User: The target is shikimate kinase.

Target sequence: MDLVVVNFMEDNQAGVSRLISEFLHRPVTDLNQEIVNLSGQTMDELTMSRGEENLRQIEHDVFGAKLAERNVVLTAPSHVLTRYENLKMLQETGAFVVVLKDQKNADKTFEAMLEQNFGHDRMIDAAELSTKEAARRVAACWSTQKAA

Starting binder: SRMLRILLKGIKKGSDILEEKLDEAKKTGIIDKDFIKEAKNLVNHIAALVKEFESIGLEPTEEFKRLKKRFKKLEKEYEKYKKIYEKYEKISQ

Backbone model:
């Protein structure tokens, strides 16, 4: 069963991925880093060379490819799920989804919609957590559900 | 600004898919449980993106106003099919 972490926190994407990998003793793929690795370009370089529309399509294609793999741990920025096709793929794969919420900014209607889809027990309020504590909570959430 | 562009793209793309599904239902006359469930999921998704755009507190662009108006029209069309389905389901019980 895949573990997918949807991260609303802008500042800790790579850090949270590394720490989740350490806590779970499993390799973690960060979606943006995977795109960079496959293309050989930074996200900014890809935006300039391919345009935003093509980048969103690459994002969709790489997200889908990672979801098709078994026993993957994947971290992704929340904006990936603003594309309905990505949300639908995630729901249909039966992955274990954990959401790192950010309560610092305005109305979090999109976070609430994800809570409706995945359940309250999959939501971690990370706004006042360190990167390490957020990663620890993700690992704990996964371990608790696996034991049941 | 980049998040706002991503939200606008999501609203537009979701509305394109919703419109396609509504057009298919109009052509075939098939308004079943699967159609209603998928259309509802799309409506809820697009509505959440619209509200997220508004919650960021910036002056709405003309593009956003146009996309919101288009979505509201599609949402009303969905509601008509939902009412038809509910009436048919009640009669079938």
């Amino acid at each position: 069963m895949d573990l997918v972490v949807v991260n609303f926190m802008e500042d800790n994407q790579a850090g949270v991925s590394r720490l989740i990998s350490e806590f779970l003793h499993r390799p973690v793929t960060d979606l943006n880093q995977e795109i960079v690795n496959l293309s050989g370009q930074t996200m900014d370089e890809l935006t300039m060379s391919r345009g935003e529309e093509n980048l969103r399509q690459i994002e969709h294609d790489v997200f889908g490819a990672k979801l098709a793999e078994r026993n993957v741990v994947l971290t992704a920025p929340s904006h990936v799920l603003t594309r309905y096709e990505n949300l639908k793929m995630l729901q249909e794969t039966g992955a274990f989804v954990v959401v790192l919420k950010d309560q610092k900014n305005a109305d979090k209607t999109f976070e609430a919609m994800l809570e409706q889809n995945f359940g309250h027990d999959r939501m971690i309020d990370a706004a006042e957590l360190s990167t390490k504590e957020a990663a620890r909570r993700v690992a704990a959430c996964w371990s608790t559900q696996k034991a049941a | 600004s980049r998040m706002l562009r991503i939200l606008l793209k999501g609203i537009k793309k979701g509305s394109d898919i919703l419109e396609e599904k509504l057009d298919e239902a109009k052509k075939t006359g098939i308004i079943d449980k699967d159609f209603i469930k998928e259309a509802k999921n799309l409506v809820n998704h697009i509505a959440a993106l619209v509200k997220e755009f508004e919650s960021i507190g910036l002056e709405p662009t003309e593009e956003f106003k146009r996309l919101k108006k288009r979505f509201k029209k599609l949402e009303k069309e969905y509601e008509k099919y939902k009412k038809i389905y509910e009436k048919y389901e009640k009669i079938s019980q």

Reply: All structures and binding effects here are computed estimates, untested by experiment.

User: Would swapping the starting binder for the E38M+N44F+E52N+S55F candidate improve binding?

Reply: No, it is a large predicted setback, with no reliable placement on the target. In the parent, E38 hydrogen-bonds to the target's Y84 and forms a salt bridge with its K88, which methionine cannot reproduce. Binder E52 and S55 rest on target F110 and D107, while N44 only grazes M113. No single replacement can be blamed, and the parent stays.

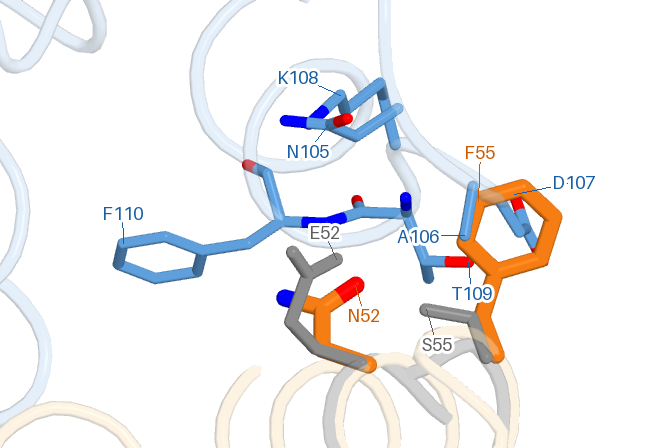
E52N and S55F overlaid on the parent's pose near target D107 and F110, with old side chains gray, new ones orange and target residues blue. Each close-up shows one of several predicted models, with close polar atoms joined by dashes; a bond that most other predictions lack is treated as absent in the text.

User: Is binding better after K9R, or not?

Reply: Better, in the prediction. On the binder's first helix, K9 forms a salt bridge with target E53. Arginine keeps it, adds one to target E52 and packs against target E52 and R56, while binder K13 also pairs with E53. Its longer reach probably outweighs the nearby positive charge of R56. This becomes the parent.

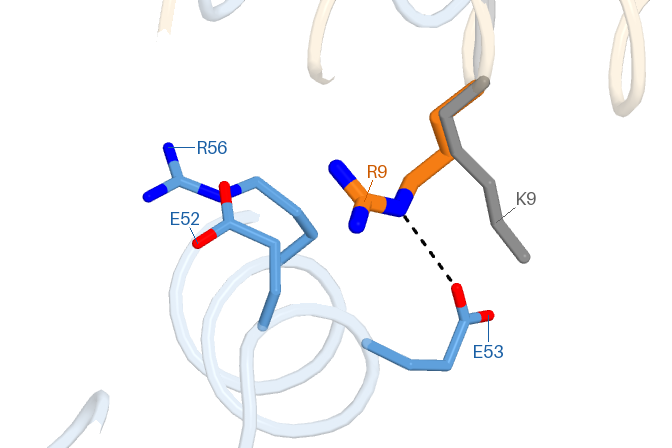
K9R beside target E52, E53 and R56.

User: Does A48P reduce how well the binder holds the target?

Reply: Yes, the predicted hold is reduced. Proline touches target T109 and M113 just as alanine does, so those contacts don't explain the loss. It may distort the binder's second helix, since it cannot donate a backbone hydrogen bond. Alanine stays.

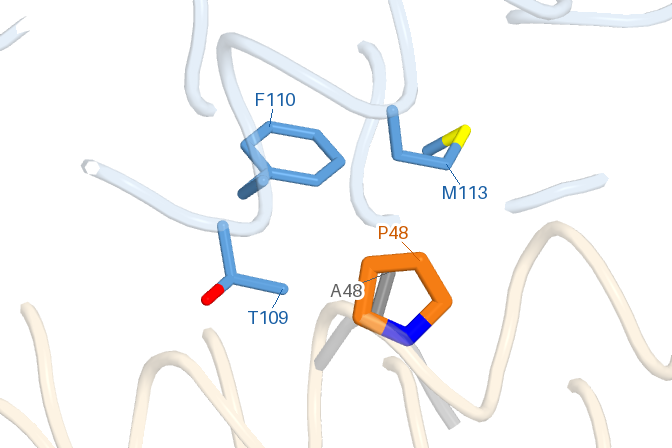
A48P beside target T109, F110 and M113.

User: True or false: with E38Q, the binder no longer binds as well as the parent.

Reply: True, it is predicted to bind far less well, and no dependable pose emerges. Glutamine has nearly glutamate's shape and could still hydrogen-bond to target Y84, but it cannot form the salt bridge with K88. That suggests the negative charge matters, and E38 is kept.

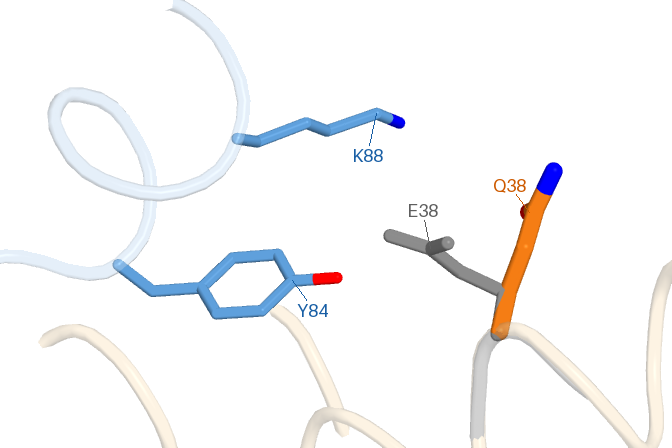
E38Q overlaid on the parent's pose near target Y84 and K88.

User: Would R2Q+A48G+L49M+E52I improve on the parent?

Reply: No, the model shows a severe setback and cannot place the binder with confidence. Glutamine gives up R2's salt bridge with target D44. Glycine removes the methyl group resting on target T109 and M113, and methionine alters the side chain against T82 and F110. Binder E52 has little contact to lose. The effects can't be separated, and none of these replacements is kept.

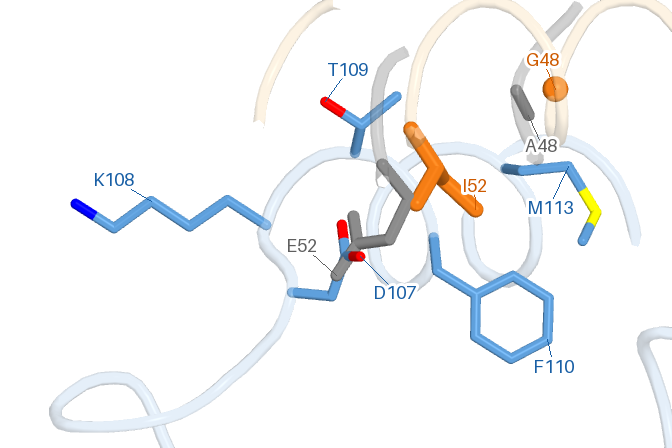
E52I and A48G near target D107, T109, F110 and M113.

User: Is binding better after A48N?

Reply: No, it is predicted to be much worse, with the pose left uncertain. Asparagine puts a larger, polar group where alanine meets target T109 and M113, and it is a poorer helix former. Together with the proline result, this suggests the site suits a small, helix-friendly residue. The parent stands.

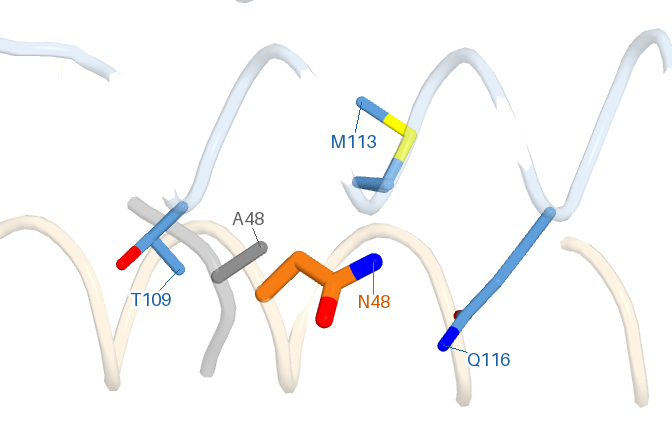
A48N near target T109, M113 and Q116.

User: Does R9Y+E52K weaken the hold?

Reply: No, the predicted hold becomes much firmer. Tyrosine gives up arginine's salt bridges, but lies against target E53, R56 and R83 and hydrogen-bonds to R83, without bringing a positive charge near those arginines. At binder position 52, glutamate only brushes the target, whereas lysine packs on D107 and F110 and forms a salt bridge with D107. Either could drive the gain, and both carry forward.

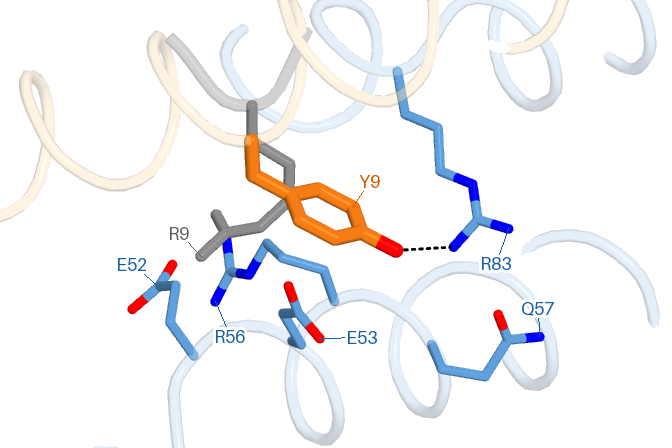
R9Y among target E53, R56 and R83.

User: True or false: I17K+N44Y binds less well than the new parent.

Reply: True, according to the prediction. Binder I17 packs against target E85, and lysine makes no lasting contact there despite its complementary charge. Y44 finds no steady partner either, where asparagine grazes target M113. Lost packing is a plausible cause, and the parent is unchanged.

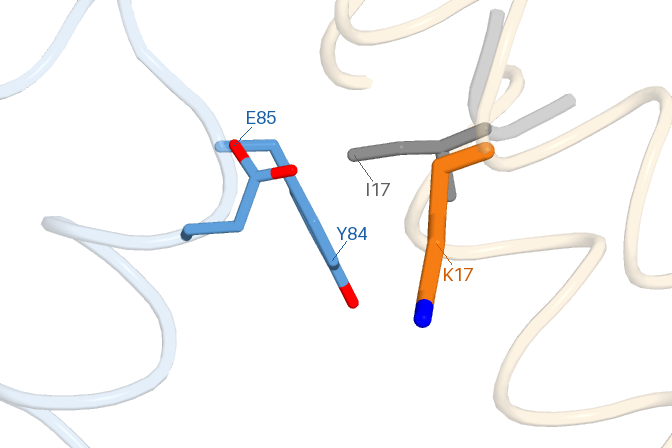
I17K near target Y84 and E85.

User: Would moving to L7F+Y9R+K12R+H45D be an improvement?

Reply: No, it is a major predicted setback, without a trustworthy pose. Binder H45 hydrogen-bonds to the backbone of target T82 and packs against T82, Y84 and M113, a setting that probably suits a short, charged aspartate poorly. But the candidate also removes Y9, enlarges L7 near target F110 and alters K12, a partner of target E53. The cause stays open, and the candidate is dropped.

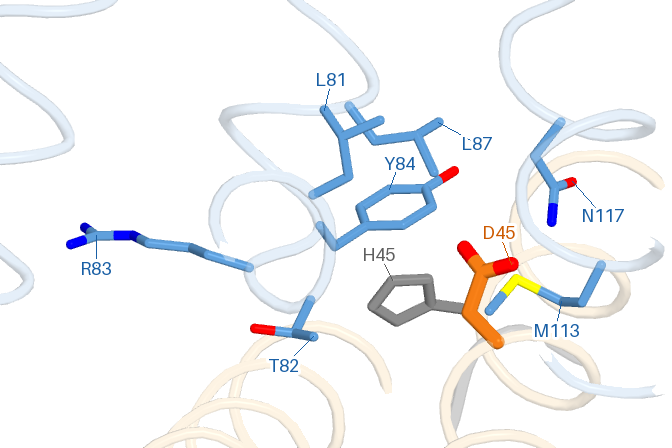
H45D overlaid on the parent's pose near target T82, Y84 and M113.

User: After K12V+H45E, is binding better or not?

Reply: Not better. It is far worse in the model, which again settles on no convincing pose. Valine cannot keep K12's salt bridge with target E53, and glutamate would bring a charge against target Y84 and M113. Both candidates with an acid at binder position 45 fare badly, though neither isolates it. The parent stays.

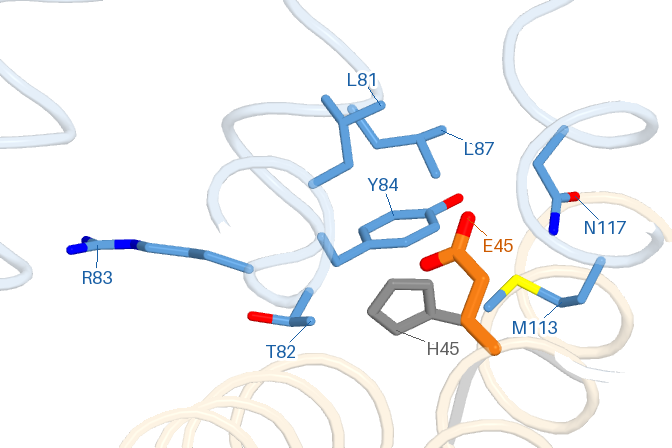
H45E overlaid on the parent's pose near target T82, Y84 and M113.

User: Does N41H+H45L+A48L+K52Y loosen the binder's hold?

Reply: Yes, the expected hold is greatly reduced. Of histidine's partners on the target, L45 keeps only Y84, losing T82 and M113. Y52 loses the salt bridge with D107 and the packing on F110, and H41 only skims Y84. L48 does reach target F110, but binder L49 loses it. The interface seems to fit less closely overall, and nothing is retained.

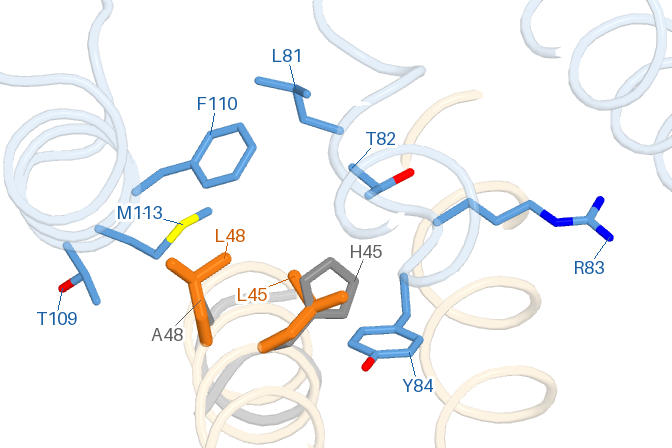
H45L and A48L near target T82, Y84, F110 and M113.

User: True or false: with K13D+G14A+H45F+K51A, binding falls below the parent's.

Reply: False, it is predicted to bind better. F45 loses histidine's hydrogen bond but packs against target L81, T82, R83, Y84, L87 and M113, a largely nonpolar pocket that seems to suit an aromatic ring. A51 settles on target T109, and A14 just reaches Y84. D13 trades a like-charge neighbor, target R83, for another, E85, and binder Y9 loses its hydrogen bond. F45 is a tempting explanation, but the gain belongs to the set, which becomes the parent.

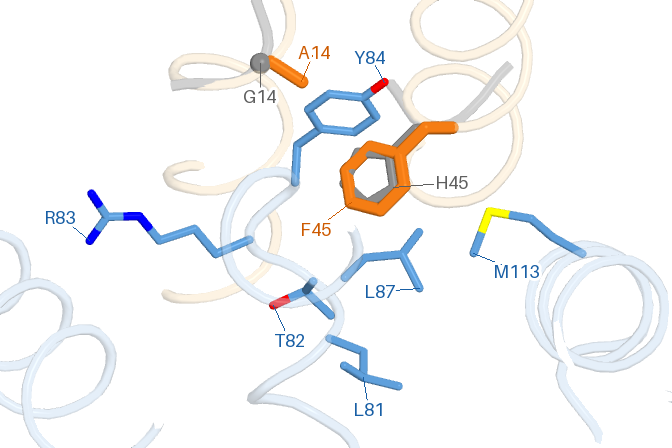
H45F and G14A near target L81, T82, Y84, L87 and M113.

User: Would swapping the parent for G57P improve binding?

Reply: No, the model makes it a lateral change. This binder loop position has no steady target contact with either residue. Binder M3 loses its packing on target H79 at no evident cost. Glycine stays.

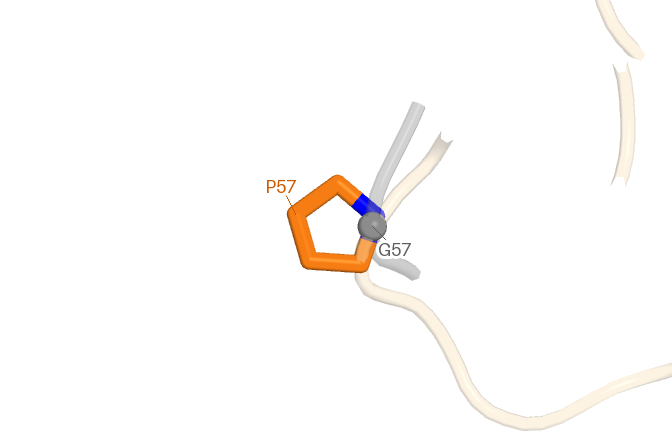
G57P, with no target residue close enough to draw.

User: Is binding better after Y81L, or not?

Reply: Not better, and essentially unchanged in the prediction. Neither residue engages the target from this spot on the binder's third helix, which probably explains the tolerance. The parent is kept.

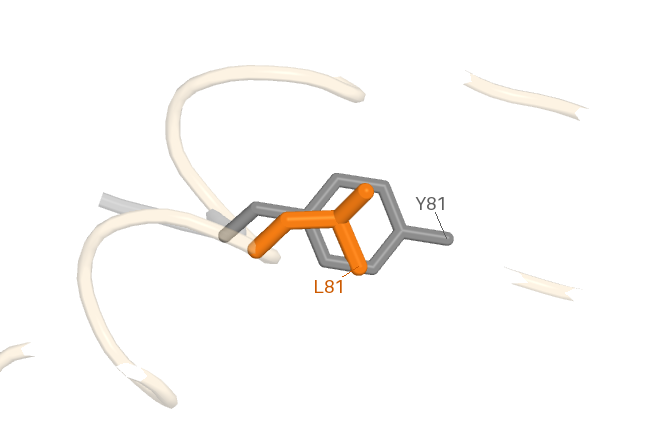
Y81L, with no target residue within drawing range.

User: Does R2S+D13E+A47K+A51L reduce the hold?

Reply: No, the modeled hold is about the same. E13 forms a salt bridge with target R83 and hydrogen-bonds to the Y84 backbone, while S2 removes a positive charge near target R56. L51 still rests on T109, but K47 makes no steady contact and binder K52 loses its packing on F110. Gains and losses may cancel, and the parent remains.

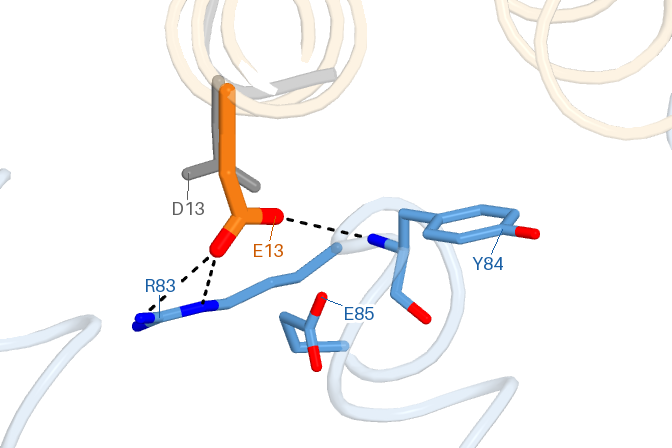
D13E beside target R83, Y84 and E85.

User: True or false: I6L+D13H no longer binds as well as the parent.

Reply: False, it is expected to bind about as well. L6 keeps isoleucine's contacts with target R56 and H79 and adds E52. H13 hydrogen-bonds to target E85, where aspartate faces a like charge. Binder K52 gains a hydrogen bond to the target's N105 backbone, but M3, L7 and K52 lose packing on H79, T82 and D107 respectively. That may offset the gains, and the parent stays.

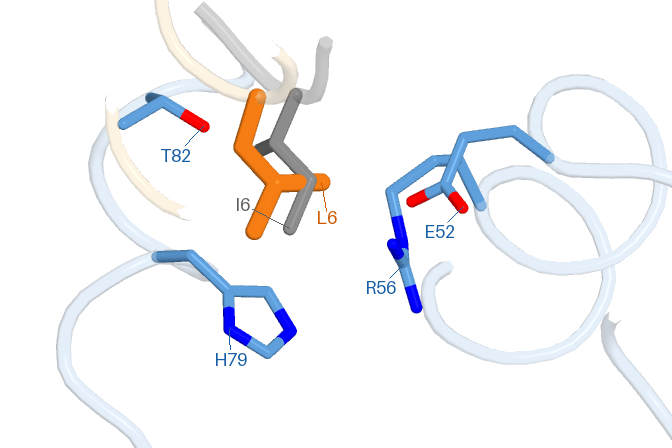
I6L near target E52, R56 and H79.

User: Would Y78F improve on the parent?

Reply: No, it is a sideways step in the prediction. It removes a hydroxyl from the binder's third helix, where neither ring makes steady target contact. Tyrosine is kept.

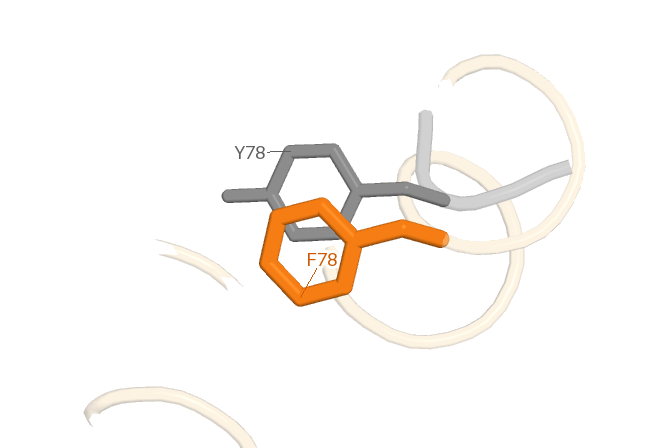
Y78F, with no target residue near enough to show.

User: Which design comes out best overall?

Reply: The one carrying K9Y+K13D+G14A+H45F+K51A+E52K relative to the start. It is predicted to bind far better, with a confidently modeled interface.

Final binder: SRMLRILLYGIKDASDILEEKLDEAKKTGIIDKDFIKEAKNLVNFIAALVAKFESIGLEPTEEFKRLKKRFKKLEKEYEKYKKIYEKYEKISQ

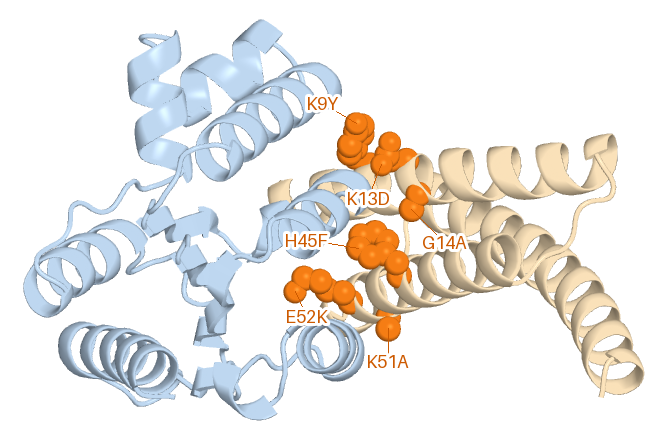
The final complex, with the target pale blue, the binder pale orange and side chains that differ from the start as orange spheres.

User: What does this target want from a binder?

Reply: On the binder's second helix, the predictions favor a negative charge at 38, facing target Y84 and K88, and a small alanine at 48, against T109 and F110. Single replacements support both. From combined replacements, they favor an aromatic ring at 45 in the pocket around target T82, Y84, L87 and M113, and lysine at 52 by D107. Binder L42, L49 and A51 supply the surrounding nonpolar packing.

On the first helix, they favor a long or broad side chain at 9, against target E53 and R56. Arginine beats lysine there, and tyrosine paired with K52 does better still. Binder M3, I6, L7 and I17 add nonpolar contacts, while position 13 accepts several polar residues.

The predictions argue against neutralizing E38, against proline or asparagine at 48 and, less certainly, against acids at 45. The replacements tried away from the interface, at 57, 78 and 81, offer no predicted gain.